Designing a minibinder for the N-terminal domain of a plant UFD1

A phenylalanine on a short helical stretch marks the binding site, with a proline, a lysine, a leucine and neighbouring loops around it. The target is a flowering-plant protein containing the N-terminal subdomain 1 of ubiquitin fusion degradation protein UFD1. All structures and binding effects described here are computed, not measured.

Target sequence: MDFELRSAREKLEREQRERMQRAKAKADRERRAKAEAARRRDALEASNRERRLDAARAQEEADQKMEEVMQLGKGISFSHMFEALRYDGPGDKIKLPPSSFKDLSDQGALDKGPMYFRLSKVRDRVPGTSPDQDAEEATCCGVLEFTAREGSAQLPSHVWNNLFQSDIPDVPLIEVSIS

Starting binder: SDDLDEEIRALARLGFRLWLAMQRLKERMRDGSADPDEARRLIRENRRLFRRTMRRMDEVAERRNQ

Co-folded model of the target and the binder:
Amino acid sequence: MDFELRSAREKLEREQRERMQRAKAKADRERRAKAEAARRRDALEASNRERRLDAARAQEEADQKMEEVMQLGKGISFSHMFEALRYDGPGDKIKLPPSSFKDLSDQGALDKGPMYFRLSKVRDRVPGTSPDQDAEEATCCGVLEFTAREGSAQLPSHVWNNLFQSDIPDVPLIEVSIS
Amino acid sequence: SDDLDEEIRALARLGFRLWLAMQRLKERMRDGSADPDEARRLIRENRRLFRRTMRRMDEVAERRNQ
Repeated sequence: MDFELRSAREKLEREQRERMQRAKAKADRERRAKAEAARRRDALEASNRERRLDAARAQEEADQKMEEVMQLGKGISFSHMFEALRYDGPGDKIKLPPSSFKDLSDQGALDKGPMYFRLSKVRDRVPGTSPDQDAEEATCCGVLEFTAREGSAQLPSHVWNNLFQSDIPDVPLIEVSIS
Repeated sequence: SDDLDEEIRALARLGFRLWLAMQRLKERMRDGSADPDEARRLIRENRRLFRRTMRRMDEVAERRNQ
């Protein structure tokens, strides 16, 4: 009696433990698969963002090189394209990446007093068209911090609203230059 | 690599804050609200820390590229 009942109970407990292990393993596999799918989606979105930024930079670099040939004697050269990101905060100061701080510091910009920046939207340009509308859509700001993610600039609501008024692409791009 | 990027961001934050502190001291010297000798001493100290911070940023950036 005791041996047969104990043996049957041990078998039943072993089978129950095995079922729980299989259910846990299935749940773990599903959780890992979901996490992997999310990581792949995020990586694709980041890659698309990078390609758009790089393409816009290449176009802007060509325009910028032509403009720079015509300007001599500037002490500080800073003009870069960034993905514009909005942050909730008061005032008219933006956040730039650490690489911008290093670049400005290496050029001695910090020794020349307060830094002010001009922001304008990056859009497709046909060579020979009027640049007047770009100038009218520019705004000026200061800088709050150099803690933004590389390739991005963070704009407070006031600056964002001054620069963007209507439909915006998924990845709004801006040019930031020192004034 | 994410740790190194965060360290670079922290160093840039510190460097800019040191620069802002120096600018505030210079302004207070111009408007007469700070003792010029004390303000110059604090500016020299902040400049020393600023140069160290910038050197550290270079070191961390070099490690990140390895």

That phenylalanine is the target's F101. The binder has 66 residues, so every residue numbered 98 or higher below belongs to the target. The binder's first helix presents I8, R9, A12, R13, F16 and W19 to the site, and its second presents F50, M54 and D58. Each candidate is made from, and compared with, the best design so far, called the parent sequence.

Does I8->V/M54->F weaken binding? Yes, severely, by prediction. In the parent sequence, I8 rests on the target's P98, and M54 lies against F101 and K102. Valine shortens the first side chain, while phenylalanine makes the second bulky and rigid. The candidate has no reliable bound structure, so neither change can be singled out, and both are dropped.

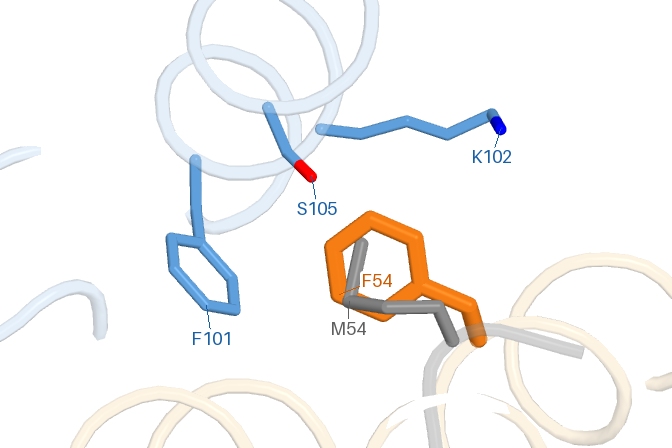
M54->F beside target F101, K102 and S105, with the old side chain gray, the new one orange and target residues blue. Only one of the repeated predictions is pictured each time, with dashes for its possible hydrogen bonds; some don't hold up in repeat predictions, and the text doesn't count them.

How does R13->K/M57->Y look for binding? Promising: predicted binding improves. K13 touches T147 just as arginine does. On the second helix, M57 only grazes P98 and F101, whereas Y57 lies against P98 and K102 and hydrogen bonds to the P98 backbone. These added contacts suggest that tyrosine helps, though it is not tested alone. Both changes enter the parent sequence.

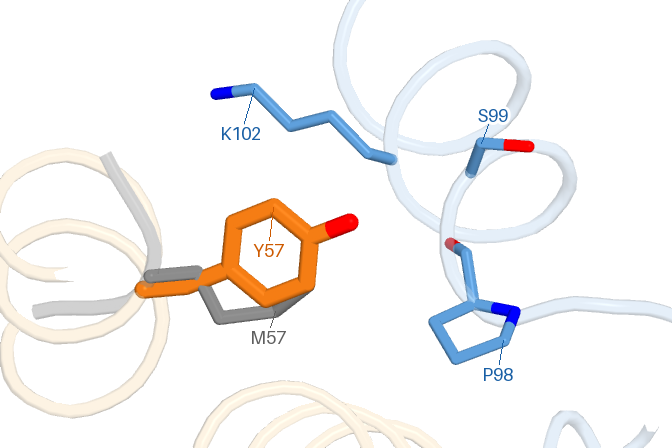
M57->Y with target P98, S99 and K102, the old binder laid onto the new pose.

Which way does affinity move with I8->P/R47->H? Steeply downward, in the model. R47 has no lasting target contact at this stage, but I8 sits on P98. Proline lacks the backbone NH that a helix needs, so it may distort the first helix there. No convincing complex emerges to confirm this, and the parent sequence stays.

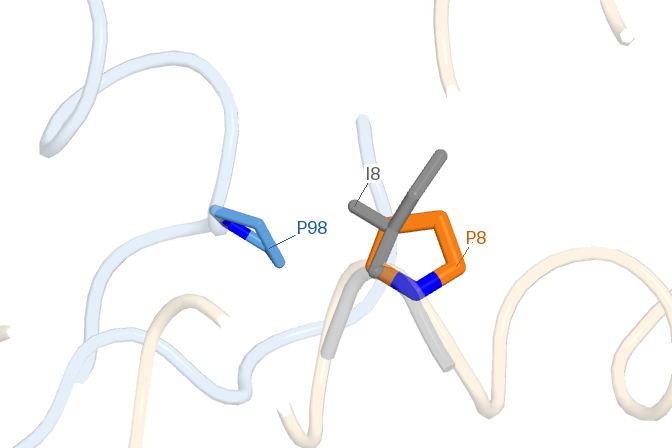
I8->P next to target P98.

How would you rate R9->V/M54->F? Most likely very harmful to predicted binding. R9 lies along P98 and T147, and M54 touches F101. Valine has less reach and suits helices less well than arginine. This is the second candidate with F54 to yield no dependable pose, which suggests that the ring fits poorly, although each carries another change too. It is set aside.

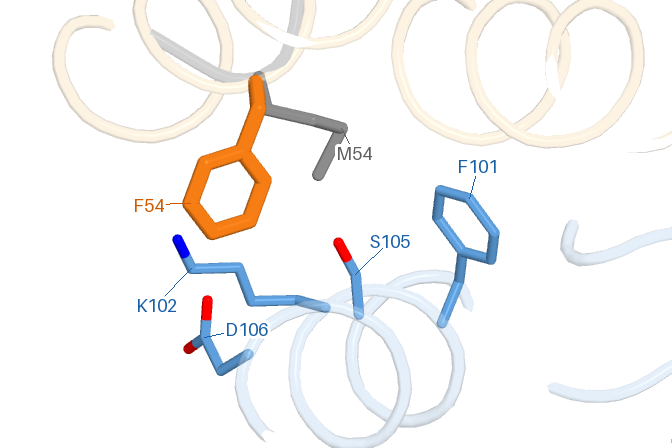
M54->F near target F101, K102, S105 and D106, the candidate laid onto the earlier design's pose.

True or false: W19->E/R47->V would boost affinity? False; computed affinity falls sharply. W19, on the first helix, covers L110, G113 and M115 and hydrogen bonds to the L110 backbone. Glutamate keeps only contact with L110 and brings a negative charge close to the target's D111. F16 shifts from V143 and L144 toward L110, and F50 loses L110. Position 47 makes no steady contact either way, so lost packing and repulsion at 19 are the likelier causes. Neither change is kept.

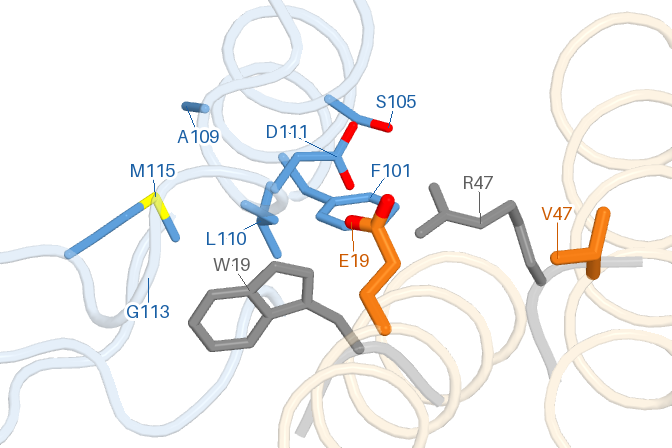
W19->E/R47->V with target F101, S105, A109, L110, D111, G113 and M115.

What is the effect of W19->F/Q23->L? Favourable: modelled binding improves. Both old residues hydrogen bond to the L110 backbone, and both bonds disappear. F19 still presses on L110, L23 extends contact from G113 to P114, and F16 now reaches M115. Nonpolar packing against this loop apparently outweighs the lost bonds. The pair is carried forward, with the credit undivided.

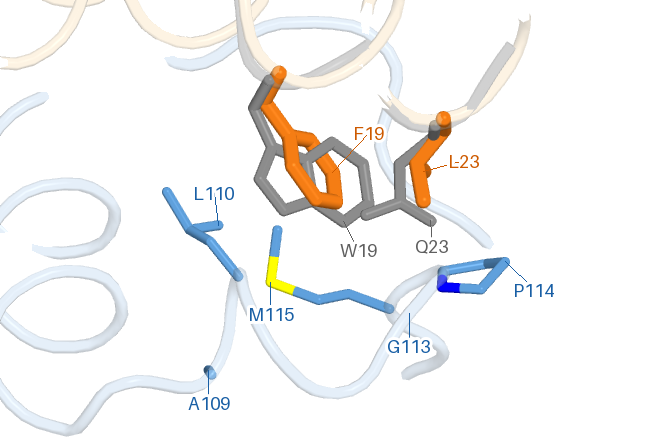
W19->F/Q23->L with target A109, L110, G113, P114 and M115.

Does F16->M/L23->Y weaken binding? Yes, it is predicted to do so greatly. F16 spans F101, M115 and the stretch from V143 to F146, while methionine touches only P98, F101 and F146. Y23 leaves G113 and P114 for M115 and V143, hydrogen bonding to the M115 backbone. The binder sits differently, perhaps because a broad ring at 16 helps to seat it, or because tyrosine needs more room at 23. The parent sequence stands.

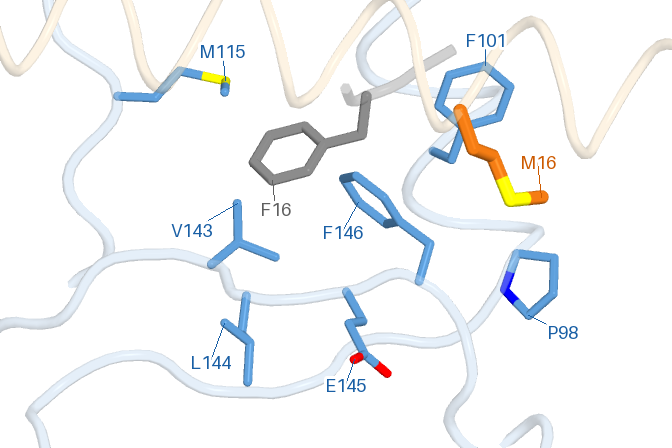
F16->M with target P98, F101, M115, V143, L144, E145 and F146.

How does K13->R/F16->Y/M22->I/K26->R look for binding? Promising: the model has it improving. R13 keeps T147 and adds a salt bridge to E145. Y16 retains the phenylalanine's contacts and gains a hydrogen bond to the V143 backbone. Positions 22 and 26 previously make no steady contact; now I22 meets L110, and R26 bonds to the L110 backbone and pairs with D111. In addition, F19 reaches A109, and R47 engages L110 and D111. Arginines plausibly suit these acidic edges, but no single change is isolated. All four join the parent sequence.

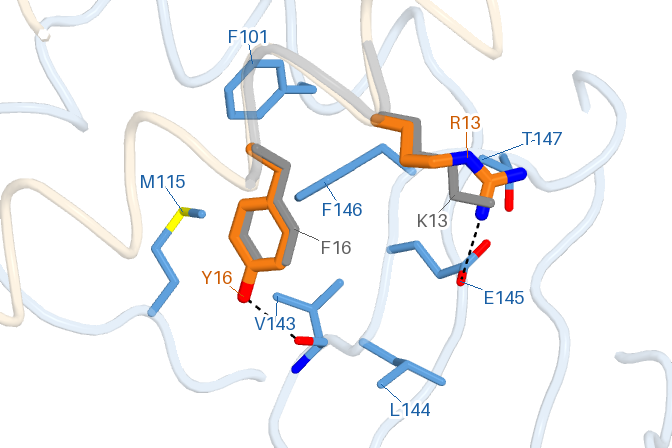
F16->Y/K13->R with target F101, M115, V143, L144, E145, F146 and T147.

Where does affinity go with Y16->E/F19->I/R47->F/Y57->F? Far downward, as computed. Glutamate replaces the central ring with a charge facing largely nonpolar residues, and isoleucine removes the ring against F101, A109, L110 and M115. F47 cannot pair with D111, and F57 lacks the hydroxyl for bonding to the P98 and S99 backbone. Without a trustworthy complex these remain possible causes, and none of the changes survives.

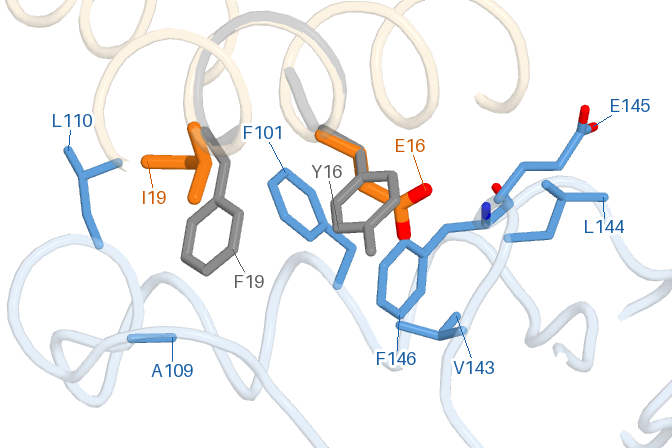
Y16->E/F19->I with target F101, A109, L110, V143, L144, E145 and F146, the candidate laid onto the earlier design's pose.

How does L23->T/Y57->L rate? Neutral, most likely, for predicted binding. T23 keeps P114 but loses G113. L57 gives up all of tyrosine's contacts with P98, S99 and K102, while D58 gains packing on K102. The contacts do not explain why so much loss costs so little, but Y57 appears dispensable in this setting. The parent sequence is retained.

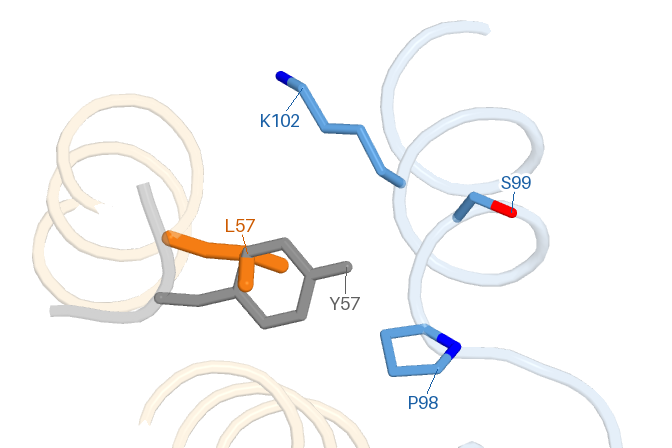
Y57->L with target P98, S99 and K102.

True or false: F19->M/L42->R would raise affinity? False; predicted affinity goes down. Position 42, on the second helix, stays clear of the target. M19 holds L110 but loses F101, A109 and M115. Its neighbours loosen too: Y16 loses M115, I22 loses L110, and L23 loses P114. The ring at 19 seems to support packing around it in a way that a flexible chain does not. The candidate is discarded.

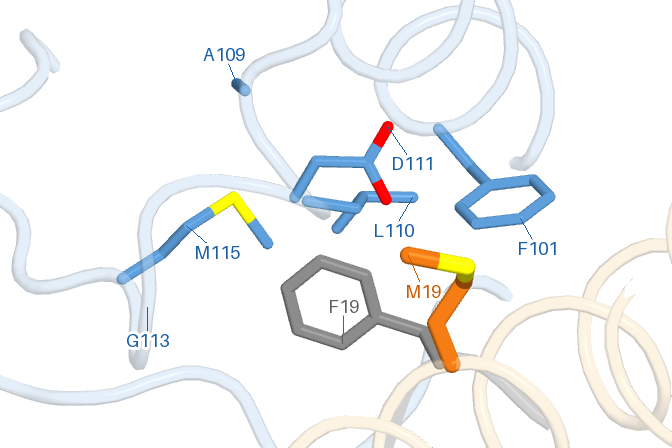
F19->M with target F101, A109, L110, D111, G113 and M115.

How would you characterise R9->Q/F19->K? Unfavourable: modelled binding suffers. Q9 keeps T147 and adds a hydrogen bond to its backbone. K19 touches L110 and forms a salt bridge with D111, while R26 gains a bond to the D111 backbone. However, position 19 again loses F101, A109 and M115, Y16 trades M115 and V143 packing for L110, and I22 loses L110. The new polar contacts apparently cannot repay the lost packing, so the parent sequence remains.

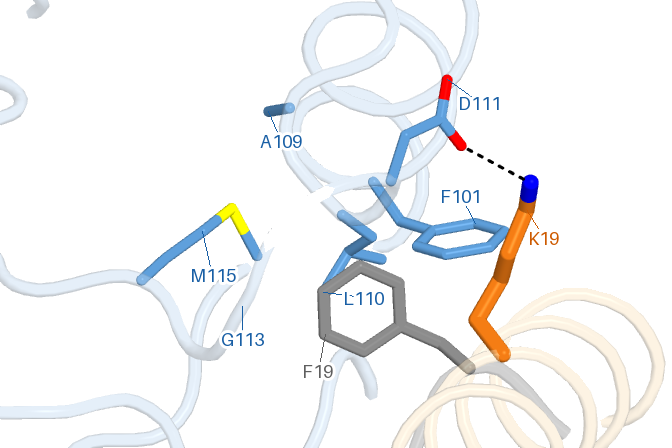
F19->K with target F101, A109, L110, D111, G113 and M115.

Does R9->W/A12->M/F50->T/M54->T weaken binding? Yes, drastically, according to the prediction. Larger side chains replace R9, beside T147, and A12, which sits close against P98. Small polar threonines replace F50 and M54, which cover F101 along with L110 and K102, respectively. Crowding on one helix and gaps on the other are plausible, but no credible pose shows which matters. The changes are dropped.

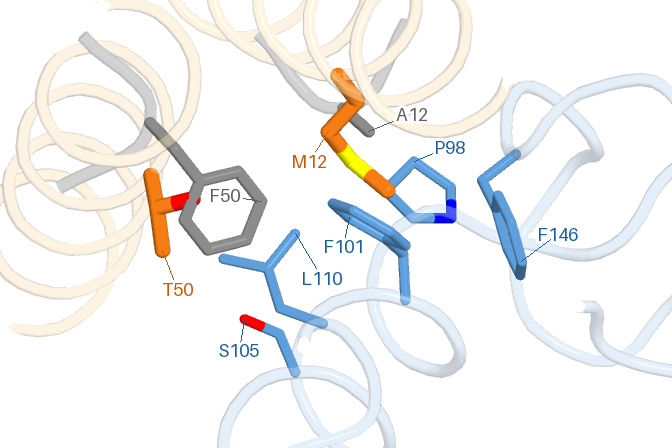
F50->T/A12->M with target P98, F101, S105, L110 and F146, the candidate laid onto the earlier design's pose.

How does Y16->N/F50->M/Y57->Q/D58->Q look for binding? Very poor; computed binding deteriorates badly. Three aromatic rings go at once, including the two at 16 and 50 that touch F101, and Q58 lacks the charge for the salt bridge to K102. Asparagine is probably too short and polar to replace Y16, though the model finds no firm placement to check this against. Nothing carries forward.

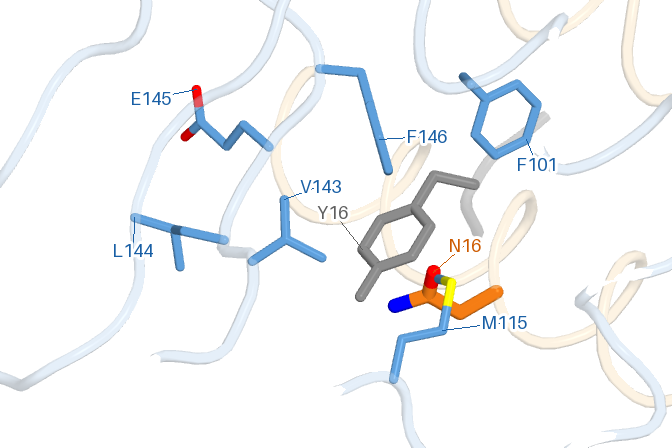
Y16->N with target F101, M115, V143, L144, E145 and F146.

Which way does affinity move with A12->F/F19->Y/M54->I/D58->N? Sharply downward, by prediction. F12 may crowd P98, and Y19 adds a hydroxyl to a mostly nonpolar contact. I54 puts a branched chain where methionine meets F101 and K102, and N58 removes the charge paired with K102. The bound arrangement is too uncertain to apportion blame, and the parent sequence is unchanged.

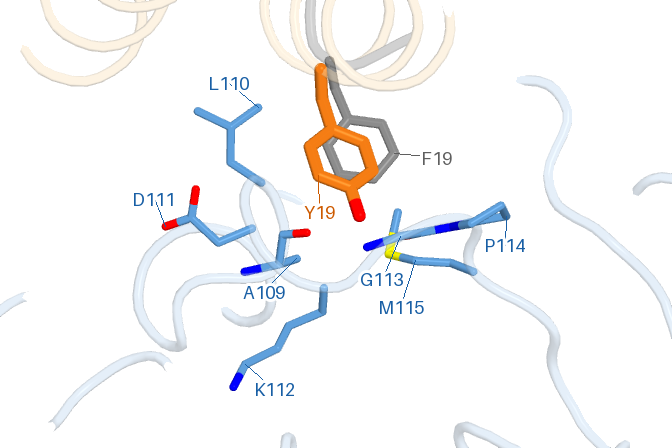
F19->Y with target A109, L110, D111, K112, G113, P114 and M115, the candidate laid onto the earlier design's pose.

The best design overall comes from K13->R/F16->Y/M22->I/K26->R. It differs from the start by F16->Y/W19->F/M22->I/Q23->L/K26->R/M57->Y, has a confidently modelled interface, and is predicted to bind far better.

Final binder: SDDLDEEIRALARLGYRLFLAILRLRERMRDGSADPDEARRLIRENRRLFRRTMRRYDEVAERRNQ

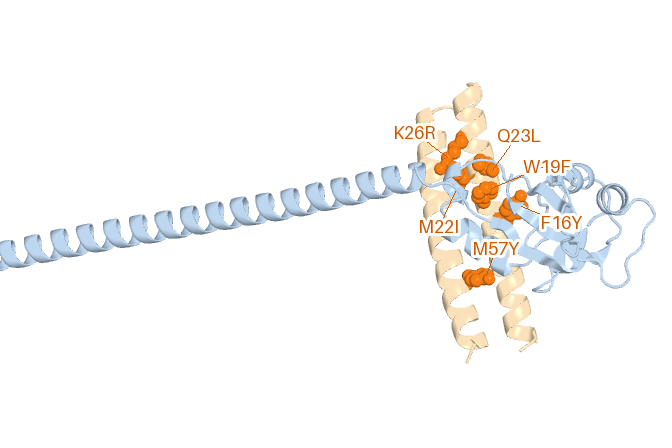
The whole final complex, with the target pale blue, the binder pale orange and side chains that differ from the start as orange spheres.

The predictions favour an aromatic core against the target's F101, L110 and M115. On the binder, that means tyrosine at 16, reaching the V143 backbone, and phenylalanine at 19 and 50, flanked by I22, L23 and M54. Around this core they favour complementary charges: R13 for E145, R26 and R47 for D111, and D58 for K102. I8 and a small A12 sit against P98, while positions 23 and 57 show some tolerance.

They disfavour losing the ring at 16 or 19, especially for an acidic side chain, and even a new salt bridge at 19 does not appear to compensate. Proline at 8, bulk at 12, and a ring or branched chain at 54 also look best avoided, though that evidence comes only from combined changes.